The target was small ribosomal subunit protein eS27 from the TACK group.

Target sequence: MKKENIMVPKPRSAFLSVQCEKCGEKAIVFSHTTTNINCKSCGELLAERSGGLANIYGKVLGALDE

Starting nanobody, numbered sequentially along the chain: EVQLVESGGGLVQPGGSLTLSCAASGSSSSIYAAAWYRQAPGKKRELVAGIDDGGGTDYADSVKGRFTISRDNAKNSVYLQMNSLRAEDTAVYYCAVVLSVYTPELHWGQGTLVTVSS

A model of the two together, with the target as the first chain:
């Protein structure tokens, strides 16, 4: 089953603000991050490396570089 | 407090090459991720290339195969190698960095001008 590969075709951004849906904490995710990123408060996985465009599991609030 | 110093801009002929440098100073921790942007007069700033602390990269389609972003963590520096330059690459180039995933701030340099003209 495919997922999350349809969201980011238009905006050209390197840095996304991602919010943990469980506790509301925010993190910055490089769009092609090689580091898995977890919420600092509760540990929920927010972004996962994939060898290319990262898999984002938190709520994308927007881009810092637009 | 971090300070960014870009250098390496200048005038170059079409087909030429330049290397831009962005050095971070101010006794801060290492950089999580960095990117180069550019802005031509009267146009919106656009992303050129980005790099993270593990070597993940992204490039704008217009520069793929011509530009290479890299970093030197010992010098706290980020580089943009620009090859096969074209007139449309003329712009002020800006370095921006993110120090930490959990500190949602971009730190911007002052910019360095690249002019590609015959």
């Amino acid at each position: 089953m495919k997922k999350e590969n349809i969201m980011v075709p238009k905006p050209r951004s390197a840095f996304l603000s991602v919010q943990c849906e469980k506790c509301g904490e925010k993190a910055i995710v490089f769009s092609h991050t090689t580091t898995n990123i977890n919420c600092k408060s509760c540990g929920e996985l927010l972004a996962e490396r994939s060898g290319g465009l990262a898999n984002i599991y938190g709520k994308v609030l927007g881009a810092l570089d637009e | 407090e971090v300070q960014l110093v870009e250098s390496g801009g200048g005038l170059v002929q079409p087909g030429g090459s330049l290397t831009l440098s962005c050095a971070a100073s101010g006794s801060s921790s290492s950089i999580y991720a960095a990117a180069w942007y550019r802005q031509a007069p009267g146009k919106k700033r656009e992303l050129v290339a980005g790099i993270d602390d593990g070597g993940g990269t992204d490039y704008a389609d217009s520069v793929k195969g011509r530009f290479t972003i890299s970093r030197d963590n010992a010098k706290n520096s980020v580089y943009l190698q620009m090859n096969s330059l074209r007139a449309e690459d003329t712009a002020v180039y800006y370095c921006a960095v993110v120090l930490s995933v959990y500190t949602p701030e971009l730190h911007w340099g002052q910019g360095t001008l690249v002019t590609v003209s015959s």

All structures and binding outcomes here were predicted by computation, and none came from an assay.

A33Y+A35W+Y102T, applied to the starting nanobody, yielded a far looser predicted binder. The binder's A33 and A35 had rested against target F15, with A33 also meeting F30, while Y102 in CDR3 had reached target A27, K40 and the backbone of N38. The mutant could not be placed reliably. Large aromatics may have crowded the target's phenylalanines, but the loss of the tyrosine ring could also have contributed.

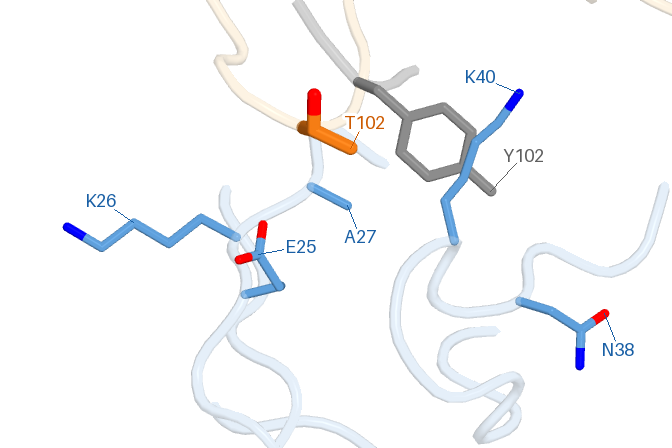
Y102T is shown near target A27, N38 and K40, with the old side chain gray, the new one orange and target residues blue. Dashes in these pictures mark polar contacts in a single prediction; the text follows the consensus of the predictions, so the two can differ.

For D52P+T57I+Y102F, the predicted verdict was an impaired binder, so the starting design remained the incumbent. In CDR2, D52 had lain against target F30 and hydrogen-bonded to both the backbone and side chain of target T34, whereas T57 was peripheral. Proline cannot supply those bonds, a plausible cost, though no dependable complex emerged and the replacements were not separated.

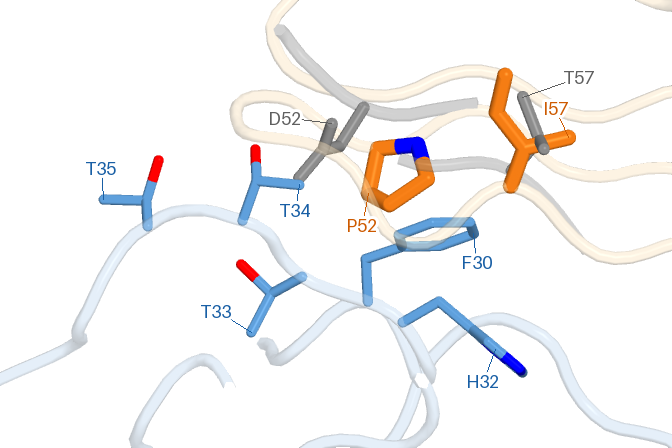
D52P+T57I is laid onto the incumbent's pose beside target F30, H32 and T34.

In a word, the prediction for Y32F+G56V was worse. Y32 in CDR1 had hydrogen-bonded to target T33 and the backbone of F30, and binder G56 had skimmed the same region. The mutant's binding mode was uncertain. Either removing the tyrosine hydroxyl or putting a branched side chain on a flexible glycine site could have been responsible.

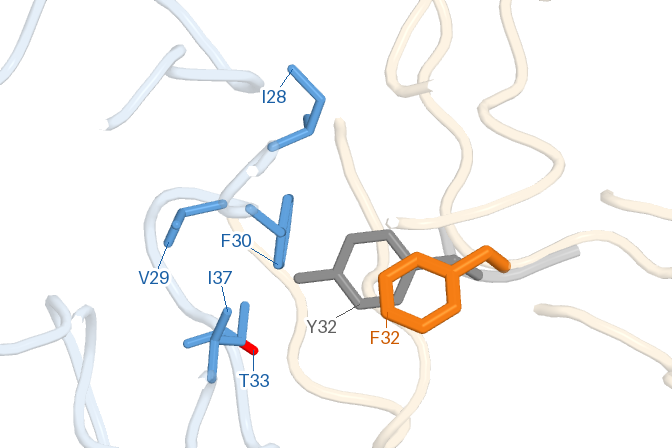
Y32F is overlaid on the incumbent's pose among target I28, F30 and T33.

T57E+D58E yielded a binder predicted to be about equivalent to the incumbent, and was not kept. Binder position 57 stayed at the fringe of the site. Binder D58 had formed a salt bridge with target R12; the longer glutamate instead lay against target A14, F30 and H32 and hydrogen-bonded to S31 and H32. The new contacts appeared to offset the lost charge pair.

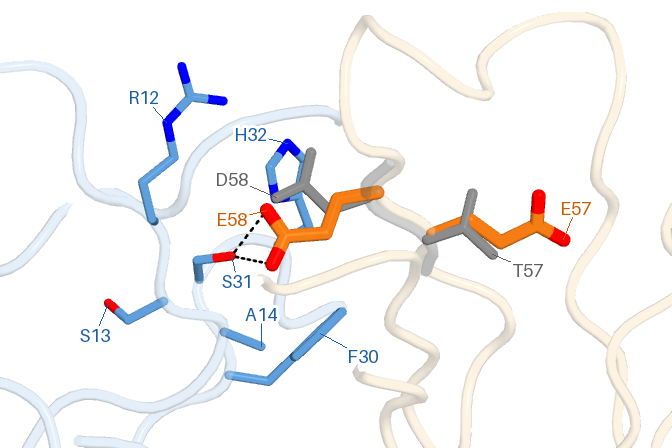
T57E+D58E is shown with target R12, A14, F30, S31 and H32.

The computed verdict on D53Y+G56V+D58N was impaired binding. Binder D53 had hydrogen-bonded to target T35, and binder D58 had paired with target R12. The replacements stripped negative charge from CDR2 and added bulk, either of which might have disturbed its fit, but no trustworthy structure was available to distinguish them.

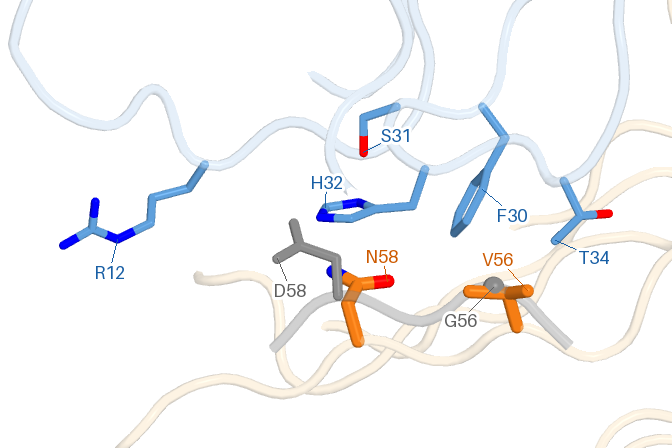
G56V and D58N appear beside target R12, F30, H32 and T34.

Summed up in a word, D52S was neutral in the prediction, and the incumbent stood. Serine kept the contacts with target F30 and T34, including a hydrogen bond to T34, but lost the bond to its backbone. Binder D53 and G54 formed new bonds to that threonine, suggesting that the loop could compensate around a small polar residue. Elsewhere, binder W108 met target D65 and binder P104 left target I28.

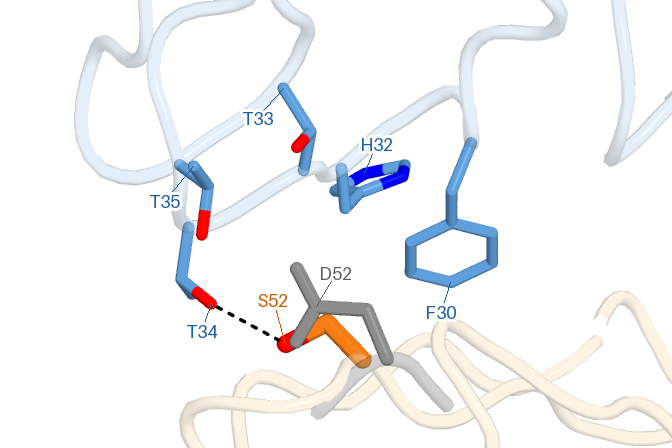
D52S is shown against target F30, T33, T34 and T35.

Applying G50Q+D58N+Y102F gave a looser modelled binder, with no settled placement on the target. Binder G50 had only grazed target F30, and there may have been little room for glutamine. D58N removed the charge facing target R12, while Y102F removed a hydroxyl that could have supplied the bond to the target's N38 backbone. Both had appeared in earlier losing mutants, but never alone.

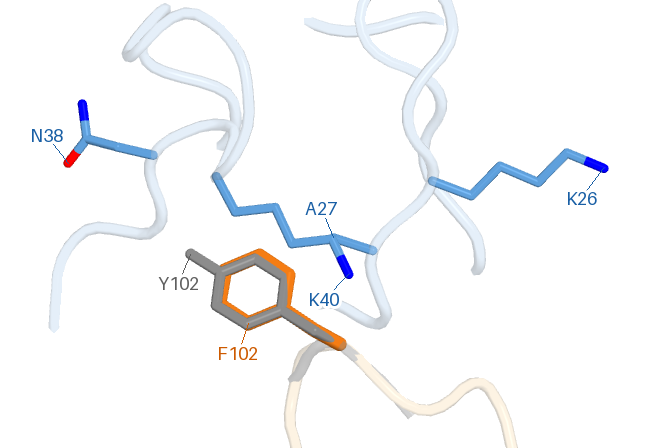
Y102F is drawn with target K26, A27, N38 and K40.

The verdict for V98A was improved predicted binding, and this mutant became the incumbent. Alanine at this CDR3 position touched target F15 and I28, just as valine had. Binder W108 gained contact with target D65, while binder Y102 lost its contact with target A27. The smaller, unbranched side chain may have let the nanobody sit more comfortably on these hydrophobic strand residues.

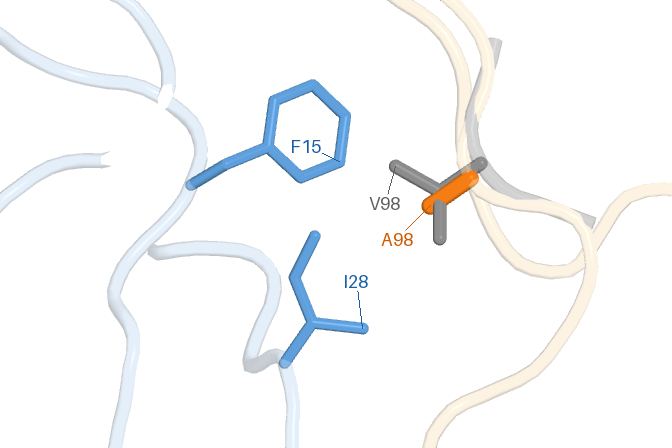
V98A is shown facing target F15 and I28.

G54I+A98F+V101M was, in short, predicted to be far worse, and it found no reliable pose. Binder A98 had nestled against target F15 and I28, V101 had paired its backbone with target I28, and G54 had brushed target T34. Crowding by phenylalanine would fit the earlier benefit of shrinking position 98, although the other replacements could have shared the blame.

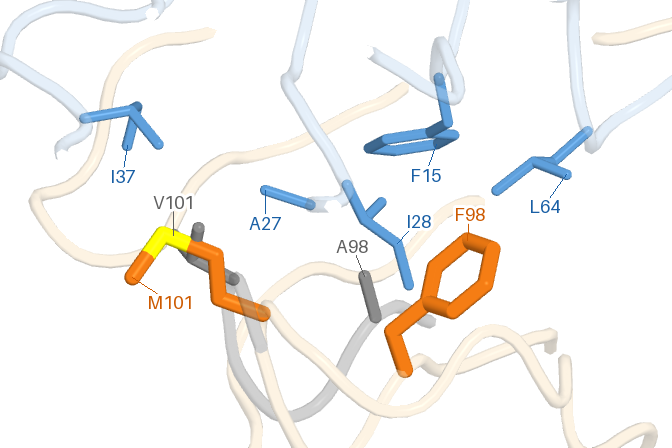
A98F and V101M appear among target F15, A27, I28 and I37.

I31P+V101L, applied to the incumbent, yielded a tighter predicted binder and was carried forward. Binder position 31 made no lasting target contact before or after. L101 preserved the backbone hydrogen bond with target I28 and the contact with I37, but gave up A27. Binder Y102 regained target A27, and binder D58 engaged target F30 and S31. Leucine may have suited the hydrophobic strand edge, or proline may have steadied CDR1; neither was tested alone.

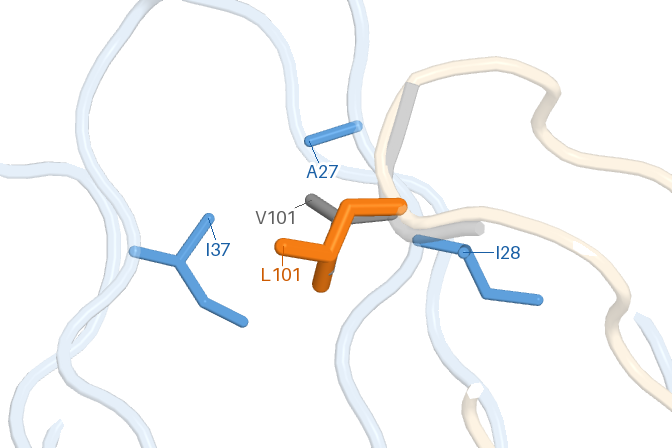
V101L is shown alongside target A27, I28 and I37.

For A34M+L101P, the modelled verdict was a severely impaired binder. Binder position 34 remained only marginally in touch with target F15, and P101 retained the backbone bond with target I28 and the contact with I37. Around them, binder Y32 moved from target I28 to I37, binder Y102 also reached I37, and binder G54 bonded to target T34. These modest rearrangements did not explain so large a drop.

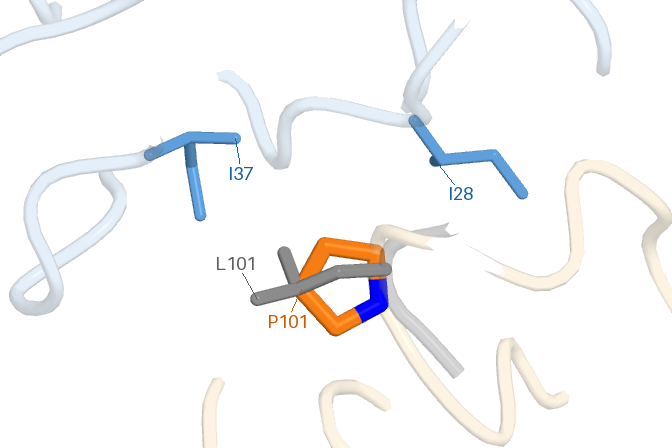
L101P is drawn next to target I28 and I37.

The one-word prediction for S28D+A34M+T57I was better, and all three replacements entered the incumbent. Binder D28 and M34 had no persistent contact with the target, and I57, like the threonine before it, only brushed target F30 and H32. Target I28 gained contact with binder P104 and lost it with binder A98. The contacts left the gain unexplained, but the presence of A34M here pointed to L101P as the previous mutant's problem.

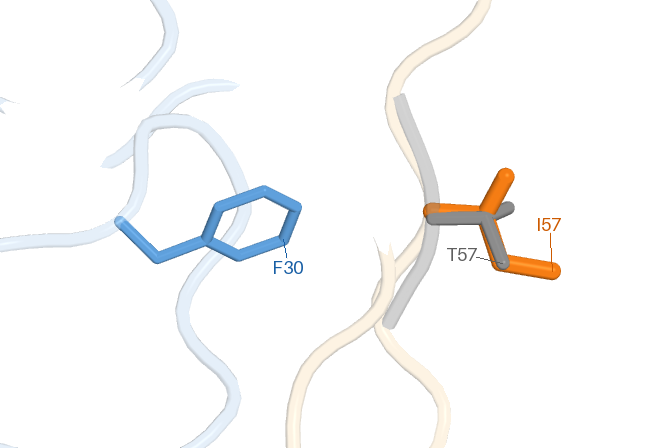
T57I is shown near target F30.

L101P+P104I yielded a binder expected to be far looser than the new incumbent. Binder P104 had rested on target I28, whereas isoleucine lay against target K26 and A27. P101 again held on to the leucine's partners, while binder Y32 left target I28 and, with binder Y102, met target I37. Poorer coverage of target I28 was one possible cause.

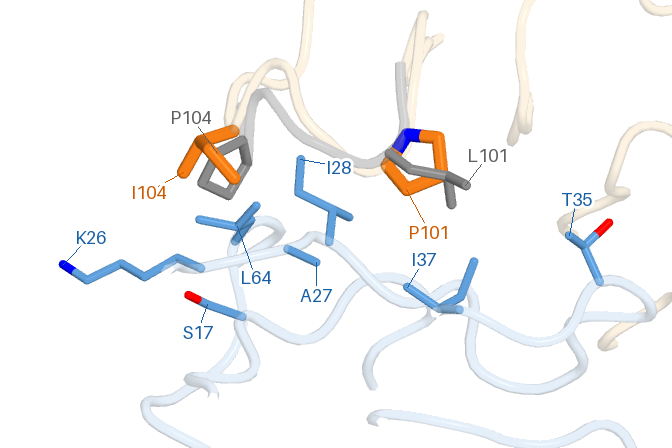
L101P+P104I appears with target K26, A27, I28 and I37.

The predicted verdict on L101P alone was greatly impaired binding, so this replacement was enough to cause a large loss. The backbone bond with target I28 and the contact with I37 persisted, and binder Y37 and A98 even gained contact with target F15 and I28, respectively. However, binder Y102 shifted from target A27 to I37, and binder Y32 lost target I28, as in every mutant carrying this proline. Proline restricts the backbone and lacks an amide hydrogen, so it probably suited pairing with a target strand poorly, even though a bond survived.

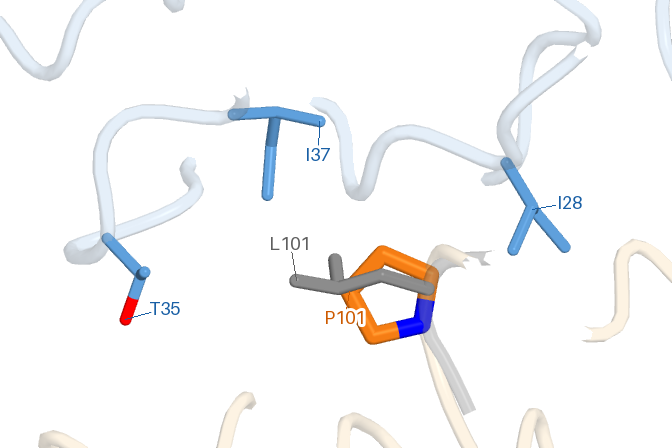
L101P is shown with target I28, T35 and I37.

Put briefly, D52W was computed to be far worse. The binder's aspartate had fitted against target F30, T33 and T34, hydrogen-bonding to the backbone and side chain of T34. No credible complex was obtained with tryptophan. Since serine had been tolerated, the likely reading was that this niche accepted a small polar group but could not house a large ring.

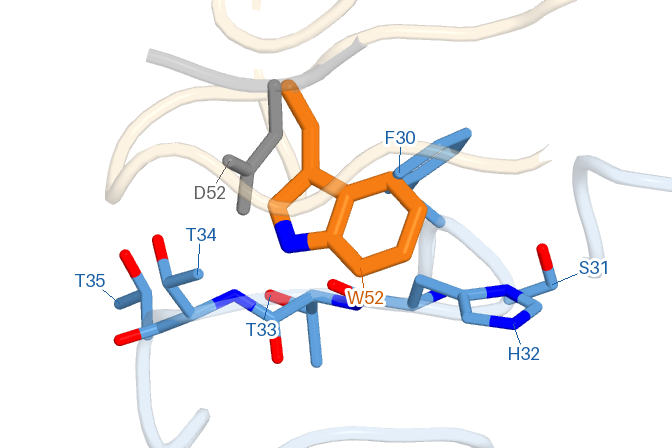
D52W is superimposed on the incumbent's pose near target F30, T33 and T34.

Introducing D52M+Y102E+T103Y yielded a much looser predicted binder whose position on the target was unresolved. Methionine could not reproduce the aspartate's bonds to target T34, and glutamate removed the ring that had lain against target A27 and K40. Binder T103 had made only glancing contact with target I28. Any attraction between the new glutamate and target K40 was evidently too little to rescue the combination.

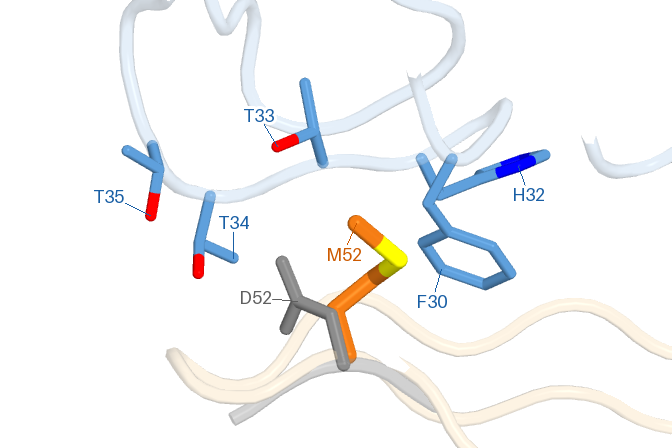
D52M is laid onto the incumbent's pose beside target F30, T33 and T34.

For I51P+D58E, the computed verdict was a heavily impaired binder. The pose shifted: P51 lost the isoleucine's faint contact with target F30, and E58 merely skimmed target F30 and H32, without the aspartate's bond to S31. Binder Y32 lost its bond to target T33, and binder A33 and D52 no longer pressed against target F30 and T34, respectively. D58E had been tolerated in an earlier combination, so distortion of CDR2 by proline was the likelier, though unproven, cause.

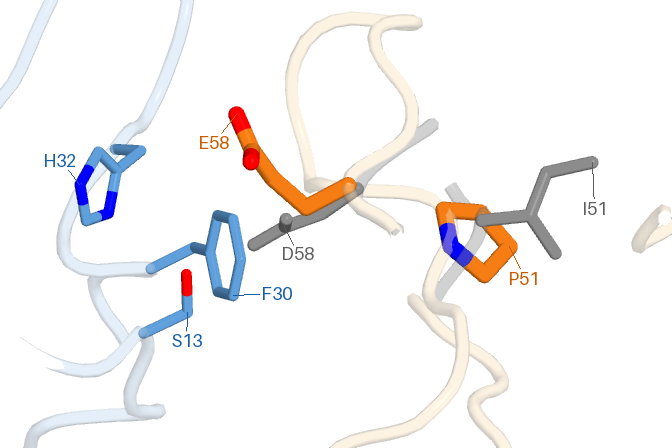
I51P+D58E is shown near target S13, F30 and H32, with the old binder laid onto the new pose.

The best design overall carried S28D+I31P+A34M+T57I+V98A+V101L. It was predicted to bind far better than the starting nanobody, and its interface was modelled with confidence.

Final sequence: EVQLVESGGGLVQPGGSLTLSCAASGSDSSPYAMAWYRQAPGKKRELVAGIDDGGGIDYADSVKGRFTISRDNAKNSVYLQMNSLRAEDTAVYYCAVALSLYTPELHWGQGTLVTVSS

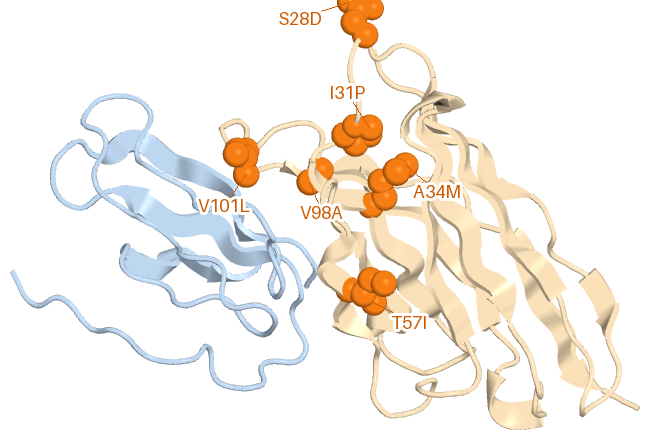
The whole final complex is shown with the target pale blue, the binder pale orange and the side chains that differ from the start as orange spheres.

The predictions favored a binder that covered the target's hydrophobic F15, I28 and F30 without crowding them. That meant small side chains at binder positions 33, 35 and 98, with V98A the only gain traced to a single replacement. At binder position 101 they favored an aliphatic residue, leucine in the best design, that met target I37 while its backbone paired with target I28. Around this center, the best design kept Y32 bonded to target F30 and T33, Y102 against target A27, N38 and K40, P104 on target I28, and Y37 and L106 by target D65.

On the CDR2 side, the predictions favored a small hydrogen-bonding residue, aspartate or serine, at binder position 52 opposite target T34. Aspartate remained the best-supported choice at binder position 58, beside target S31 and H32. The replacements retained at binder positions 28, 31, 34 and 57 made little or no contact and earned no individual credit. The clearest things to avoid were proline at 101 and a bulky residue such as tryptophan at 52. With less certainty, because they were tried only in combinations, the predictions also disfavored large aromatics at 33, 35 or 98, proline at 51 or 52, larger residues in place of the CDR2 glycines at 50, 54 and 56, and the loss of either Y32 or Y102.